Shaping a nanobody against proteasome assembly chaperone 3

The starting design was a nanobody of 126 residues, modelled with all three of its CDR loops resting on strand and helix surfaces of proteasome assembly chaperone 3 from leotiomyceta. No experimental measurements entered this work, so every structure and every effect on binding is a computational prediction. Numbering runs sequentially along each chain and follows no antibody scheme.

The target sequence, possibly a single domain of the protein: MASAIQGHGSSSTPIEVSFPLPKAPQTNIHMQLRNNGTSLLLFLTTTTPESASSTPLGSFVYSMPNKSSPSNPYSTPLYTHSANLDFTTRLSKVLARKMNKPVYVGNSISFASAGMGGTVEEEMEGFRRIVEVVTGLAEKDKELANQ

The starting nanobody: QVQLVESGGGLVQAGGSLRLSCAASGRTVIIYSIGWFRQAQGKEREFVATINLIVPSTYYTNSVKGRFTISRDDATNTVYLQMNSLKPEDTAIYYCAANVNGKLPPPTDESDYNYWGQGTQVTVSS

Here is the predicted structure of the unmutated complex.
Amino acid sequence: MASAIQGHGSSSTPIEVSFPLPKAPQTNIHMQLRNNGTSLLLFLTTTTPESASSTPLGSFVYSMPNKSSPSNPYSTPLYTHSANLDFTTRLSKVLARKMNKPVYVGNSISFASAGMGGTVEEEMEGFRRIVEVVTGLAEKDKELANQ
Amino acid sequence: QVQLVESGGGLVQAGGSLRLSCAASGRTVIIYSIGWFRQAQGKEREFVATINLIVPSTYYTNSVKGRFTISRDDATNTVYLQMNSLKPEDTAIYYCAANVNGKLPPPTDESDYNYWGQGTQVTVSS
């Protein structure tokens, strides 16, 4: 069933990127991004040299643009983990607005296990970097489609 | 599969300028960074400059800082290396190279670059 459609000849894979967490360079954010045209699917986790003990299941949030109130995208949590739900919700809303399409964000990042224990600055810089990377990747992905 | 073609090399007097271009074709994958490397006769290839194409950032080897500028043209997906105040020691074959491994910030090690151009000769006369 999983391979019923042209899956064997397809070279389509999620985009995978890794980058160090700002302010905690021993910890990497691993990002997996899939653009299916009508929506964006983003998964995030932190990895360390001890990544065998990776973080538990995180939050999964759906957000979409709100034409009536563009600064307030619609958001619906699909699976919640209290420690990271707020971050995941805010990220999905920002991305839905910036990308002007529905966005699913699954987030297992653990800032508490990062270098300084998850300071506000570490979270803010991580958030900003994730948005920069997603928007940059989406731009390049569009350019590939248009060539 | 990515093919890279350098252009803009040539002979120039010391103190002069050249602009090298790196054009990518056959792009079926995202290019994360474009780097310039150079190899003088009898020497190992060395890093010159690199630019991240996802989140703009640049890095230069110390001997070219302030003289060389790496940039991109968003419309044509071409990366340029503007080389000013050229010196005889800048004489080399210049290669552009592409990283497709999703590493940020842009790497300076040639082993992190997956695709390479054929090179363009830059000769700076005294």

In CDR1, Ile30 lay against the target's Ile15 and Lys140, and Tyr32 against its Val17 and Leu137. In CDR2, Ile54 covered the target's Gly136, Leu137 and Lys140, while Val55 met its Glu132 and Val133. In CDR3, Gly102 made a backbone-to-backbone hydrogen bond with the target's Ser18, Leu104 sat against its Val17, Phe19 and Val133, and Pro105 rested on its Pro20. From the framework, Asn77 hydrogen-bonded to the target's Lys140 and Glu143, and Arg72 brought a like charge close to that lysine.

Each step made substitutions in the parent, meaning the best binder up to that point, and was compared with it.

With I30K+I54N, predicted binding weakened sharply. Both binder isoleucines had leaned on the target's Lys140, with Ile30 also reaching Ile15 and Ile54 reaching Leu137, and the variant had no dependable pose. Polar groups probably suited these greasy contacts poorly, and a new lysine could have repelled Lys140, though the two effects could not be separated.

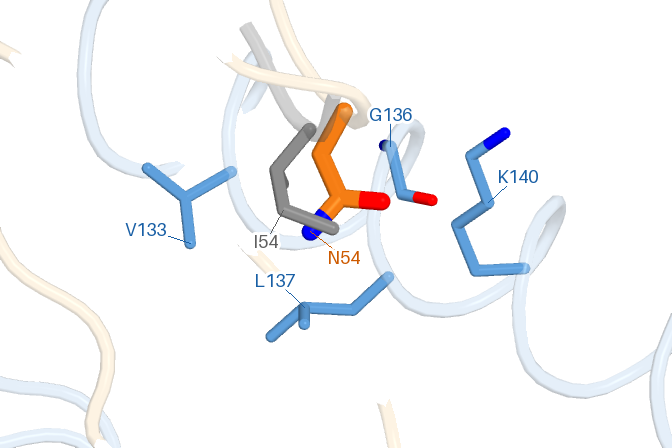
I54N laid onto the parent's pose, with the old side chain in gray, the new one in orange and the target's Val133, Gly136, Leu137 and Lys140 in blue. Dashes in these pictures mark polar contacts in a single prediction; the description keeps to bonds found in a majority of the models.

Carrying G102L, the binder was predicted to bind far worse than the parent. Gly102 had paired its backbone with the target's Ser18, and with leucine there the complex could not be modelled reliably. Glycine adopts backbone angles that are costly for other residues, and CDR3 may have relied on that freedom.

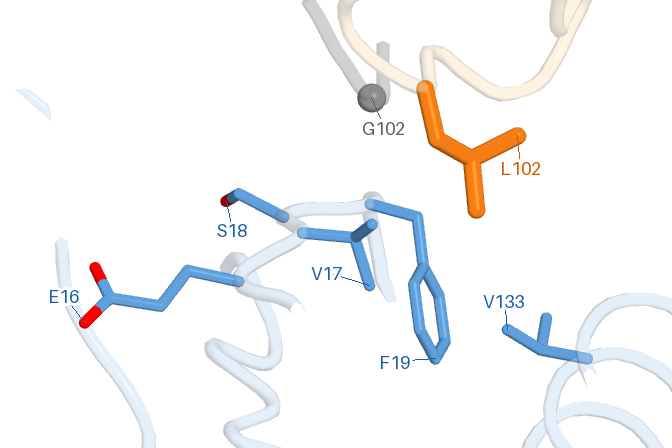
G102L near the target's Glu16, Val17, Ser18 and Phe19.

As a result of L104V, much of the predicted affinity was lost. The binder's leucine had reached Val17 and Phe19 on the target's strand and Val133 on its helix, and the variant's placement was uncertain. Valine is also hydrophobic but a carbon shorter, so reach probably mattered here.

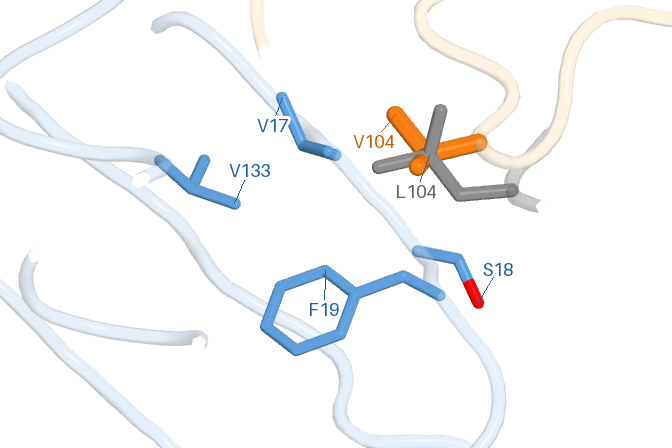
L104V among the target's Val17, Ser18, Phe19 and Val133.

Predicted binding under I30F was severely impaired. Ile30 had fitted against the target's Ile15 and Lys140, whereas the phenylalanine variant found no convincing position. Greasiness alone was evidently not enough, and a broad, rigid ring may have been the wrong shape.

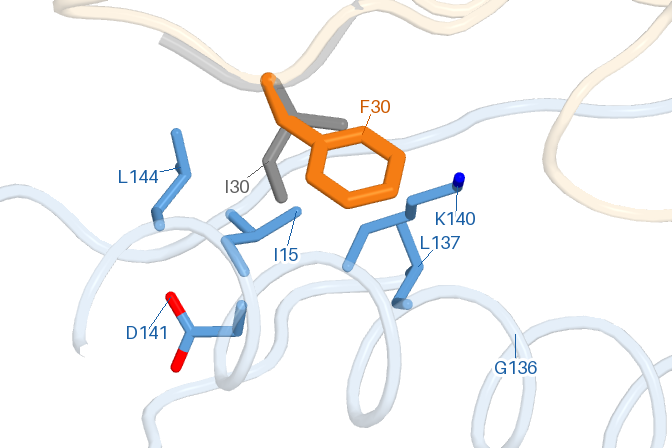
I30F laid onto the parent's pose, near the target's Ile15, Leu137, Lys140 and Leu144.

When L53W+I54R was introduced, the modelled complex was much weaker. In CDR2, Leu53 had only grazed the target's Lys140, while Ile54 had lain across its Gly136, Leu137 and Lys140. No trustworthy pose remained. An arginine facing a lysine was a plausible cause, although the bulky tryptophan could have contributed.

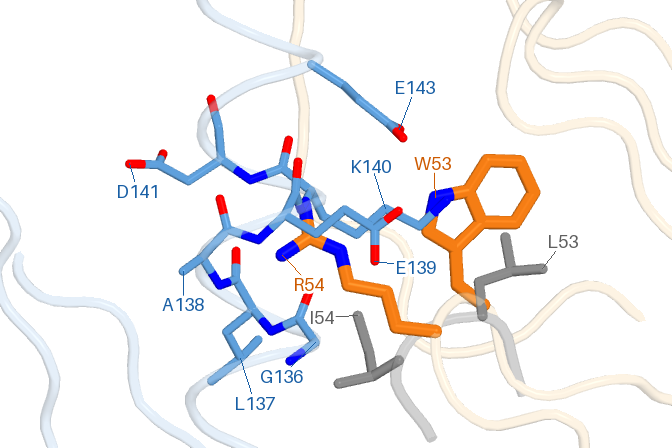
L53W+I54R laid onto the parent's pose, beside the target's Gly136, Leu137, Glu139 and Lys140.

I30V+L104S was likely a setback. It trimmed the binder side chains that had met the target's Ile15 and Lys140 on one side and its Val17, Phe19 and Val133 on the other, presumably burying less hydrophobic surface. With no reliable pose, the contacts could not explain why this loss was milder than that of L104V.

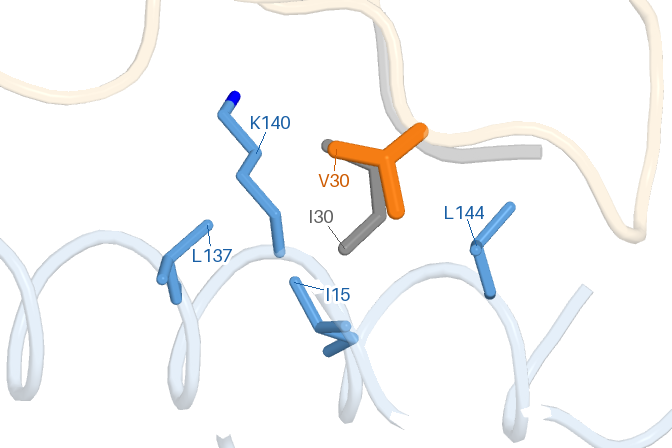
I30V laid onto the parent's pose, near the target's Ile15, Leu137, Lys140 and Leu144.

With R27I+I30E, computed binding fell steeply. In CDR1, Arg27 had merely brushed the target's Leu144 and Gln147, so it had less to lose than Ile30. Glutamate might in principle have paired with the target's Lys140, but no credible pose emerged. A charge beside its Ile15 may have been costly, though neither substitution was tried alone.

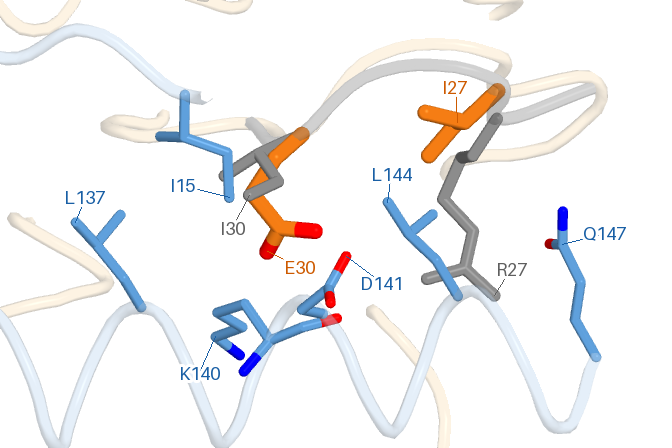
R27I+I30E laid onto the parent's pose, near the target's Ile15, Lys140, Leu144 and Gln147.

Carrying T28K+L53N, the binder was expected to bind better than the parent. Its Thr28 had made no steady contact, and Lys28 now lightly touched the target's His8 and Leu144. Asn53 skimmed the target's Lys140 just as leucine had. The clearer change came elsewhere, as the binder's framework Asp74 gained a salt bridge with Lys140. That pairing may explain the gain, but it could not be credited to either substitution alone. This variant became the parent.

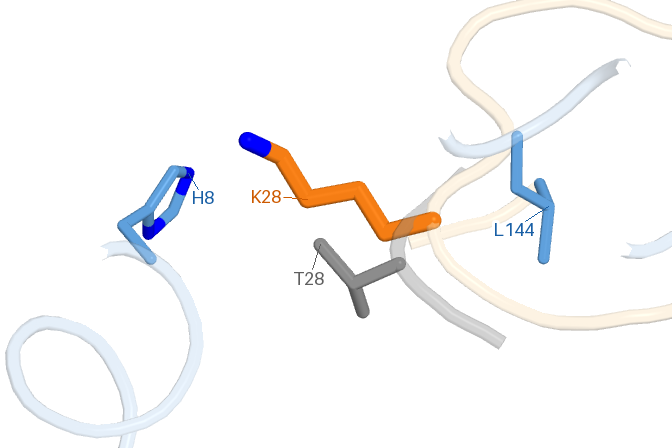
T28K near the target's His8 and Leu144.

As a result of K28A+G102I, predicted affinity dropped a long way. The binder gave up the lysine that had touched the target's His8 and Leu144, along with the glycine bonded to its Ser18, and could no longer be placed with confidence. Isoleucine restricts the backbone, so the earlier result with leucine made position 102 the likelier culprit.

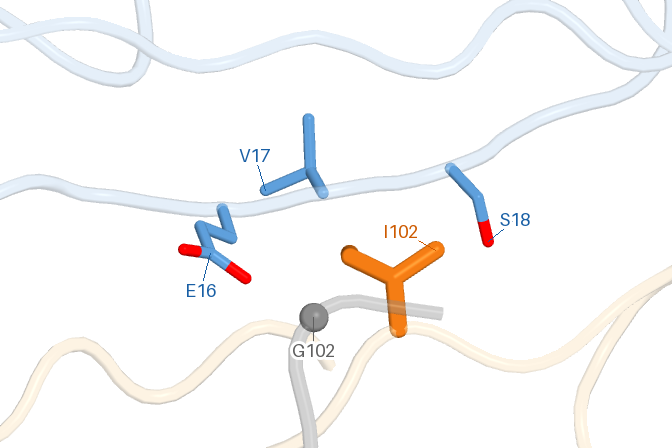
G102I laid onto the parent's pose, beside the target's Glu16, Val17 and Ser18.

Modelled binding under I30K+I54L was heavily impaired. In this parent, Ile30 met the target's Ile15, Lys140 and Leu144, and Ile54 met its Val133, Gly136, Leu137 and Lys140. The variant had no settled pose. A lysine again looked ill suited beside Lys140, but the pair could not show which substitution was responsible.

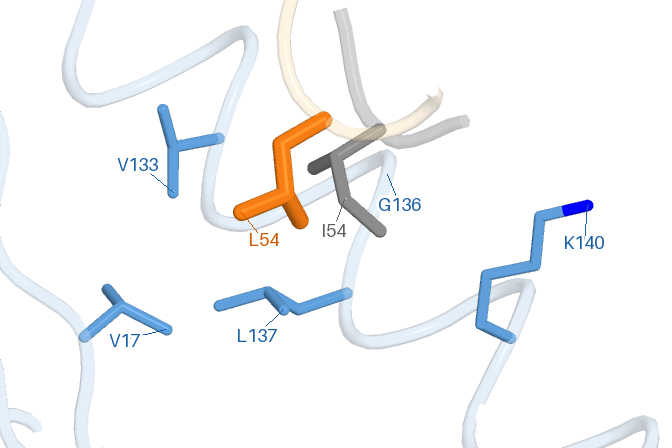
I54L laid onto the parent's pose, near the target's Val17, Val133, Gly136, Leu137 and Lys140.

When I54L was introduced alone, the predicted complex was far weaker, and its geometry was uncertain. Leucine matches isoleucine in size and greasiness but branches one carbon farther out. The target's helix around Gly136 and Leu137 therefore seemed to select for shape, and this substitution could have accounted for the previous loss by itself.

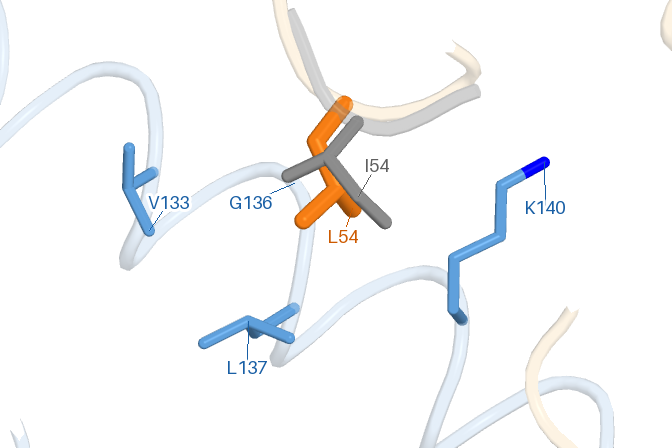
I54L against the target's Val133, Gly136, Leu137 and Lys140.

K28E+K103R was likely a major setback. The binder's Lys28 had only brushed the target's His8 and Leu144, and its Lys103 had only brushed Ser18, yet the variant yielded no dependable pose. One substitution reversed a charge and the other kept it, and such faint contacts did not explain so large a loss.

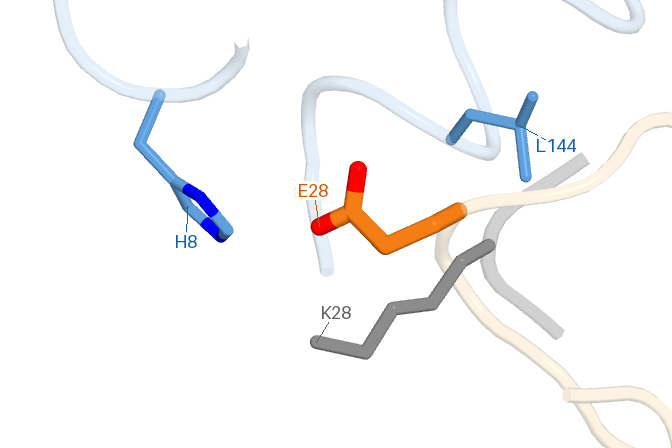
K28E laid onto the parent's pose, near the target's His8 and Leu144.

With P105W, predicted binding improved. The CDR3 proline had rested on the target's Phe19 and Pro20. Tryptophan kept both, added Ser18, and made a hydrogen bond from its backbone to the target's Asn28. Its broad ring probably covered this hydrophobic patch more fully.

The pose shifted as well. The binder's Tyr32, Val55 and Ser57 picked up the target's Ile15, Arg129 and Pro20, respectively, and its Arg72 moved away from Lys140. In exchange, Ile54 left the target's Gly136 and Val55 left its Glu132. The tryptophan was carried forward in the new parent.

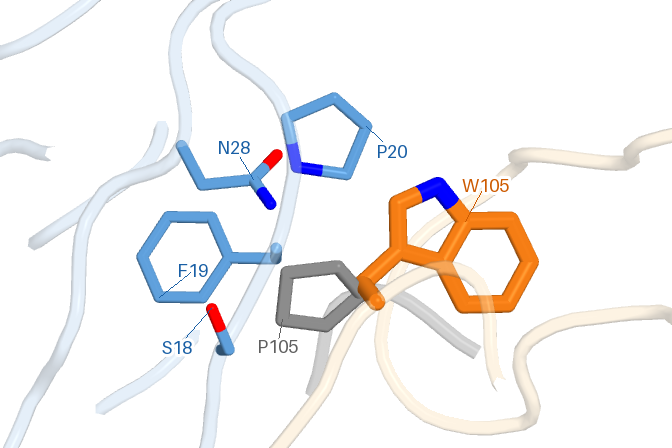
P105W with the old binder laid onto the new pose, beside the target's Ser18, Phe19, Pro20 and Asn28.

Carrying G102Y+K103L, the binder was predicted to bind much worse than the parent. Tyr102 lay against the target's Glu16, as Lys103 had, but lacked glycine's bond to Ser18. Leu103 instead paired its backbone with Glu16 and Ser18 and touched Val17, while the backbone of Trp105 also bonded to Ser18. Meanwhile, the binder's Ile54 lost the target's Lys140. The loop seemed to have rearranged along the strand, and its extra hydrogen bonds brought no net benefit.

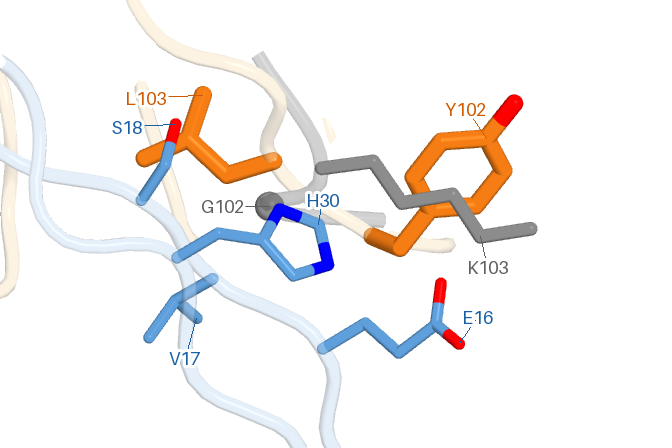
G102Y+K103L beside the target's Glu16, Val17, Ser18 and His30.

As a result of V55D+G102V, computed affinity was greatly reduced. In this parent Val55 lay on the target's Phe19 and Arg129, and Gly102 still bonded to its Ser18. Aspartate offered a possible partner for the arginine but put a charge beside an aromatic ring, and no reliable pose was found. Since the glycine went too, the aspartate's share remained unknown.

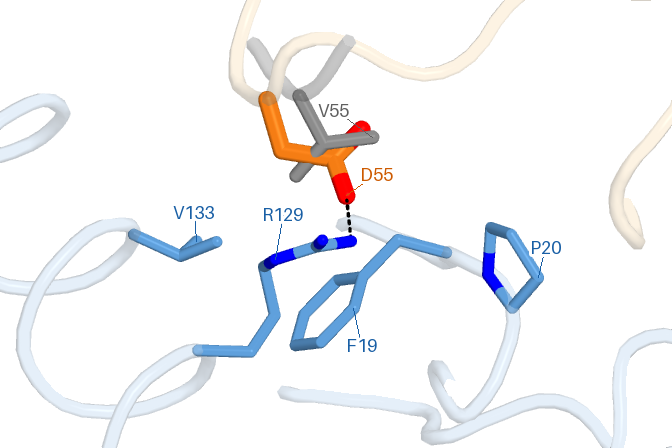
V55D near the target's Phe19, Pro20, Arg129 and Val133.

Predicted binding under Y32F+P107V was greatly improved. In CDR1, Tyr32 had touched the target's Ile15 and Val17, and Phe32 kept both while also reaching Leu137. In CDR3, position 107 made no steady contact as either proline or valine. Dropping the hydroxyl plausibly let the ring settle among the target's aliphatic side chains, although valine may have helped by altering the loop.

The pose moved again. The binder's Ile54 regained the target's Gly136, Val55 traded Arg129 for Glu132, and Arg72 returned to the vicinity of Lys140. Ser57 and Lys103 let go of the target's Pro20 and Glu16. Both substitutions passed into the new parent.

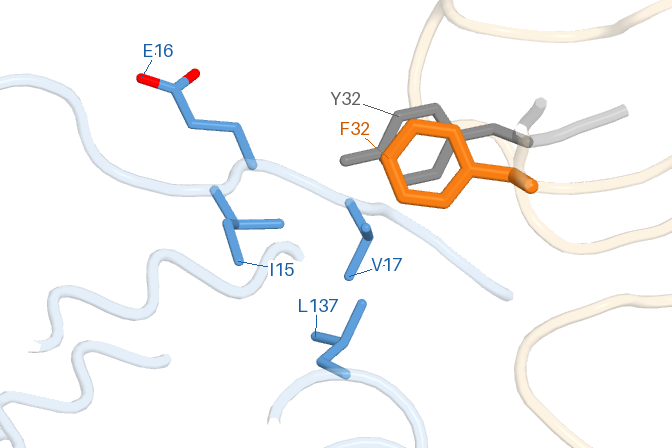
Y32F among the target's Ile15, Glu16, Val17 and Leu137.

When V29N+N53W was introduced, the modelled complex was much weaker. The binder's Val29 had scarcely reached the target's Leu144, whereas Asn29 pressed against it and hydrogen-bonded through its backbone to Lys140. Trp53 lost even the faint touch that asparagine had made on that lysine. The pose shifted, easing the binder's Arg72 away from Lys140 but pulling its Ile30 off the target's Ile15. That lost hydrophobic contact may have outweighed the gains.

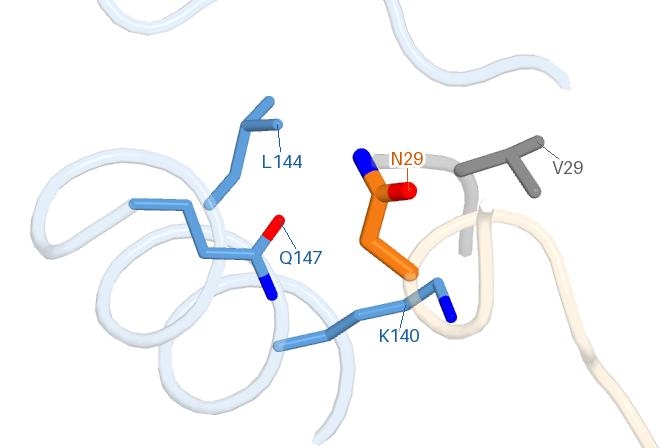
V29N near the target's Lys140, Leu144 and Gln147.

K28R+G102K was likely a large setback. The parent's Lys28 lay against the target's Gln147 and hydrogen-bonded to its backbone, while Arg28 only grazed Leu144 and Gln147. Lys102 kept the backbone bond to the target's Ser18 and added a salt bridge with Glu16, so a side chain could fit there. However, the binder's Phe32 lost the target's Ile15 and Leu137, and its Pro106 lost Pro20. The salt bridge apparently could not repay the lost packing.

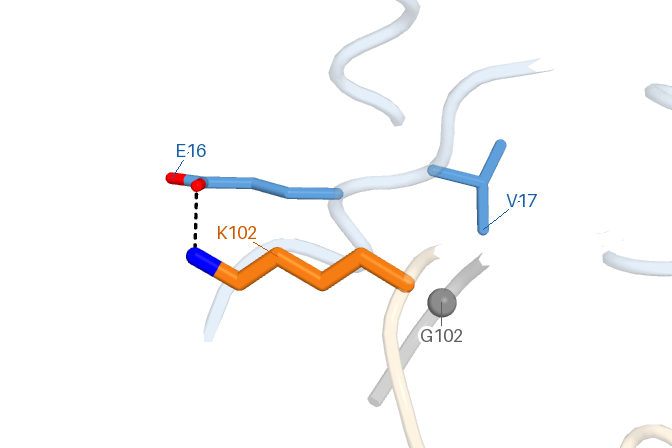
G102K beside the target's Glu16 and Val17.

The best design overall carried T28K+Y32F+L53N+P105W+P107V. It was predicted to bind far better than the start, with a confidently modelled interface.

Its sequence: QVQLVESGGGLVQAGGSLRLSCAASGRKVIIFSIGWFRQAQGKEREFVATINNIVPSTYYTNSVKGRFTISRDDATNTVYLQMNSLKPEDTAIYYCAANVNGKLWPVTDESDYNYWGQGTQVTVSS

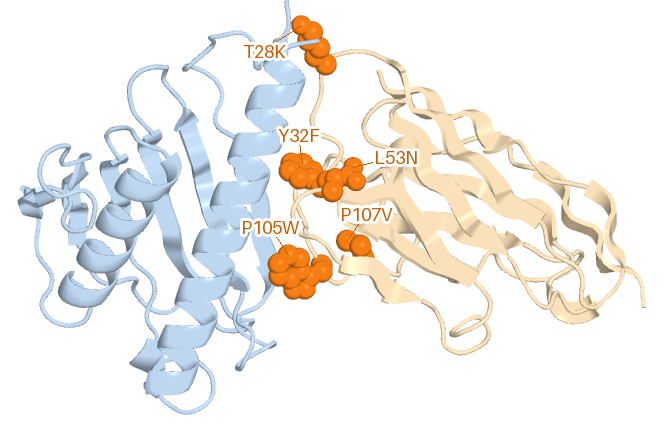
The whole final complex, with the target in pale blue, the binder in pale orange and the side chains that differ from the start as orange spheres.

Taken together, the predictions favored well-fitted hydrophobic side chains spanning the target's strand and helix. Phe32 covered the target's Ile15, Val17 and Leu137, and Ile30 joined it on Ile15. Ile54 and Val55 followed the helix between the target's Glu132 and Lys140. Leu104 bridged its Val17, Phe19 and Val133, and the large ring of Trp105 spread over its Phe19, Pro20, Arg129 and Val133, with Pro106 alongside on Pro20.

Polar contacts framed that core. The favored design paired the backbones of Gly102 and Leu104 with the target's Ser18, set Asp74 against its Lys140, and reached its Gln147 with Lys28.

The predictions argued against replacing Gly102, shortening Leu104 or exchanging the isoleucines at 30 and 54, even for other hydrophobic residues. Variants with a charge at 30, 54 or 55, or with tryptophan at 53, also fared badly, though always alongside another substitution. New hydrogen bonds and salt bridges were not favored where hydrophobic packing was lost with them.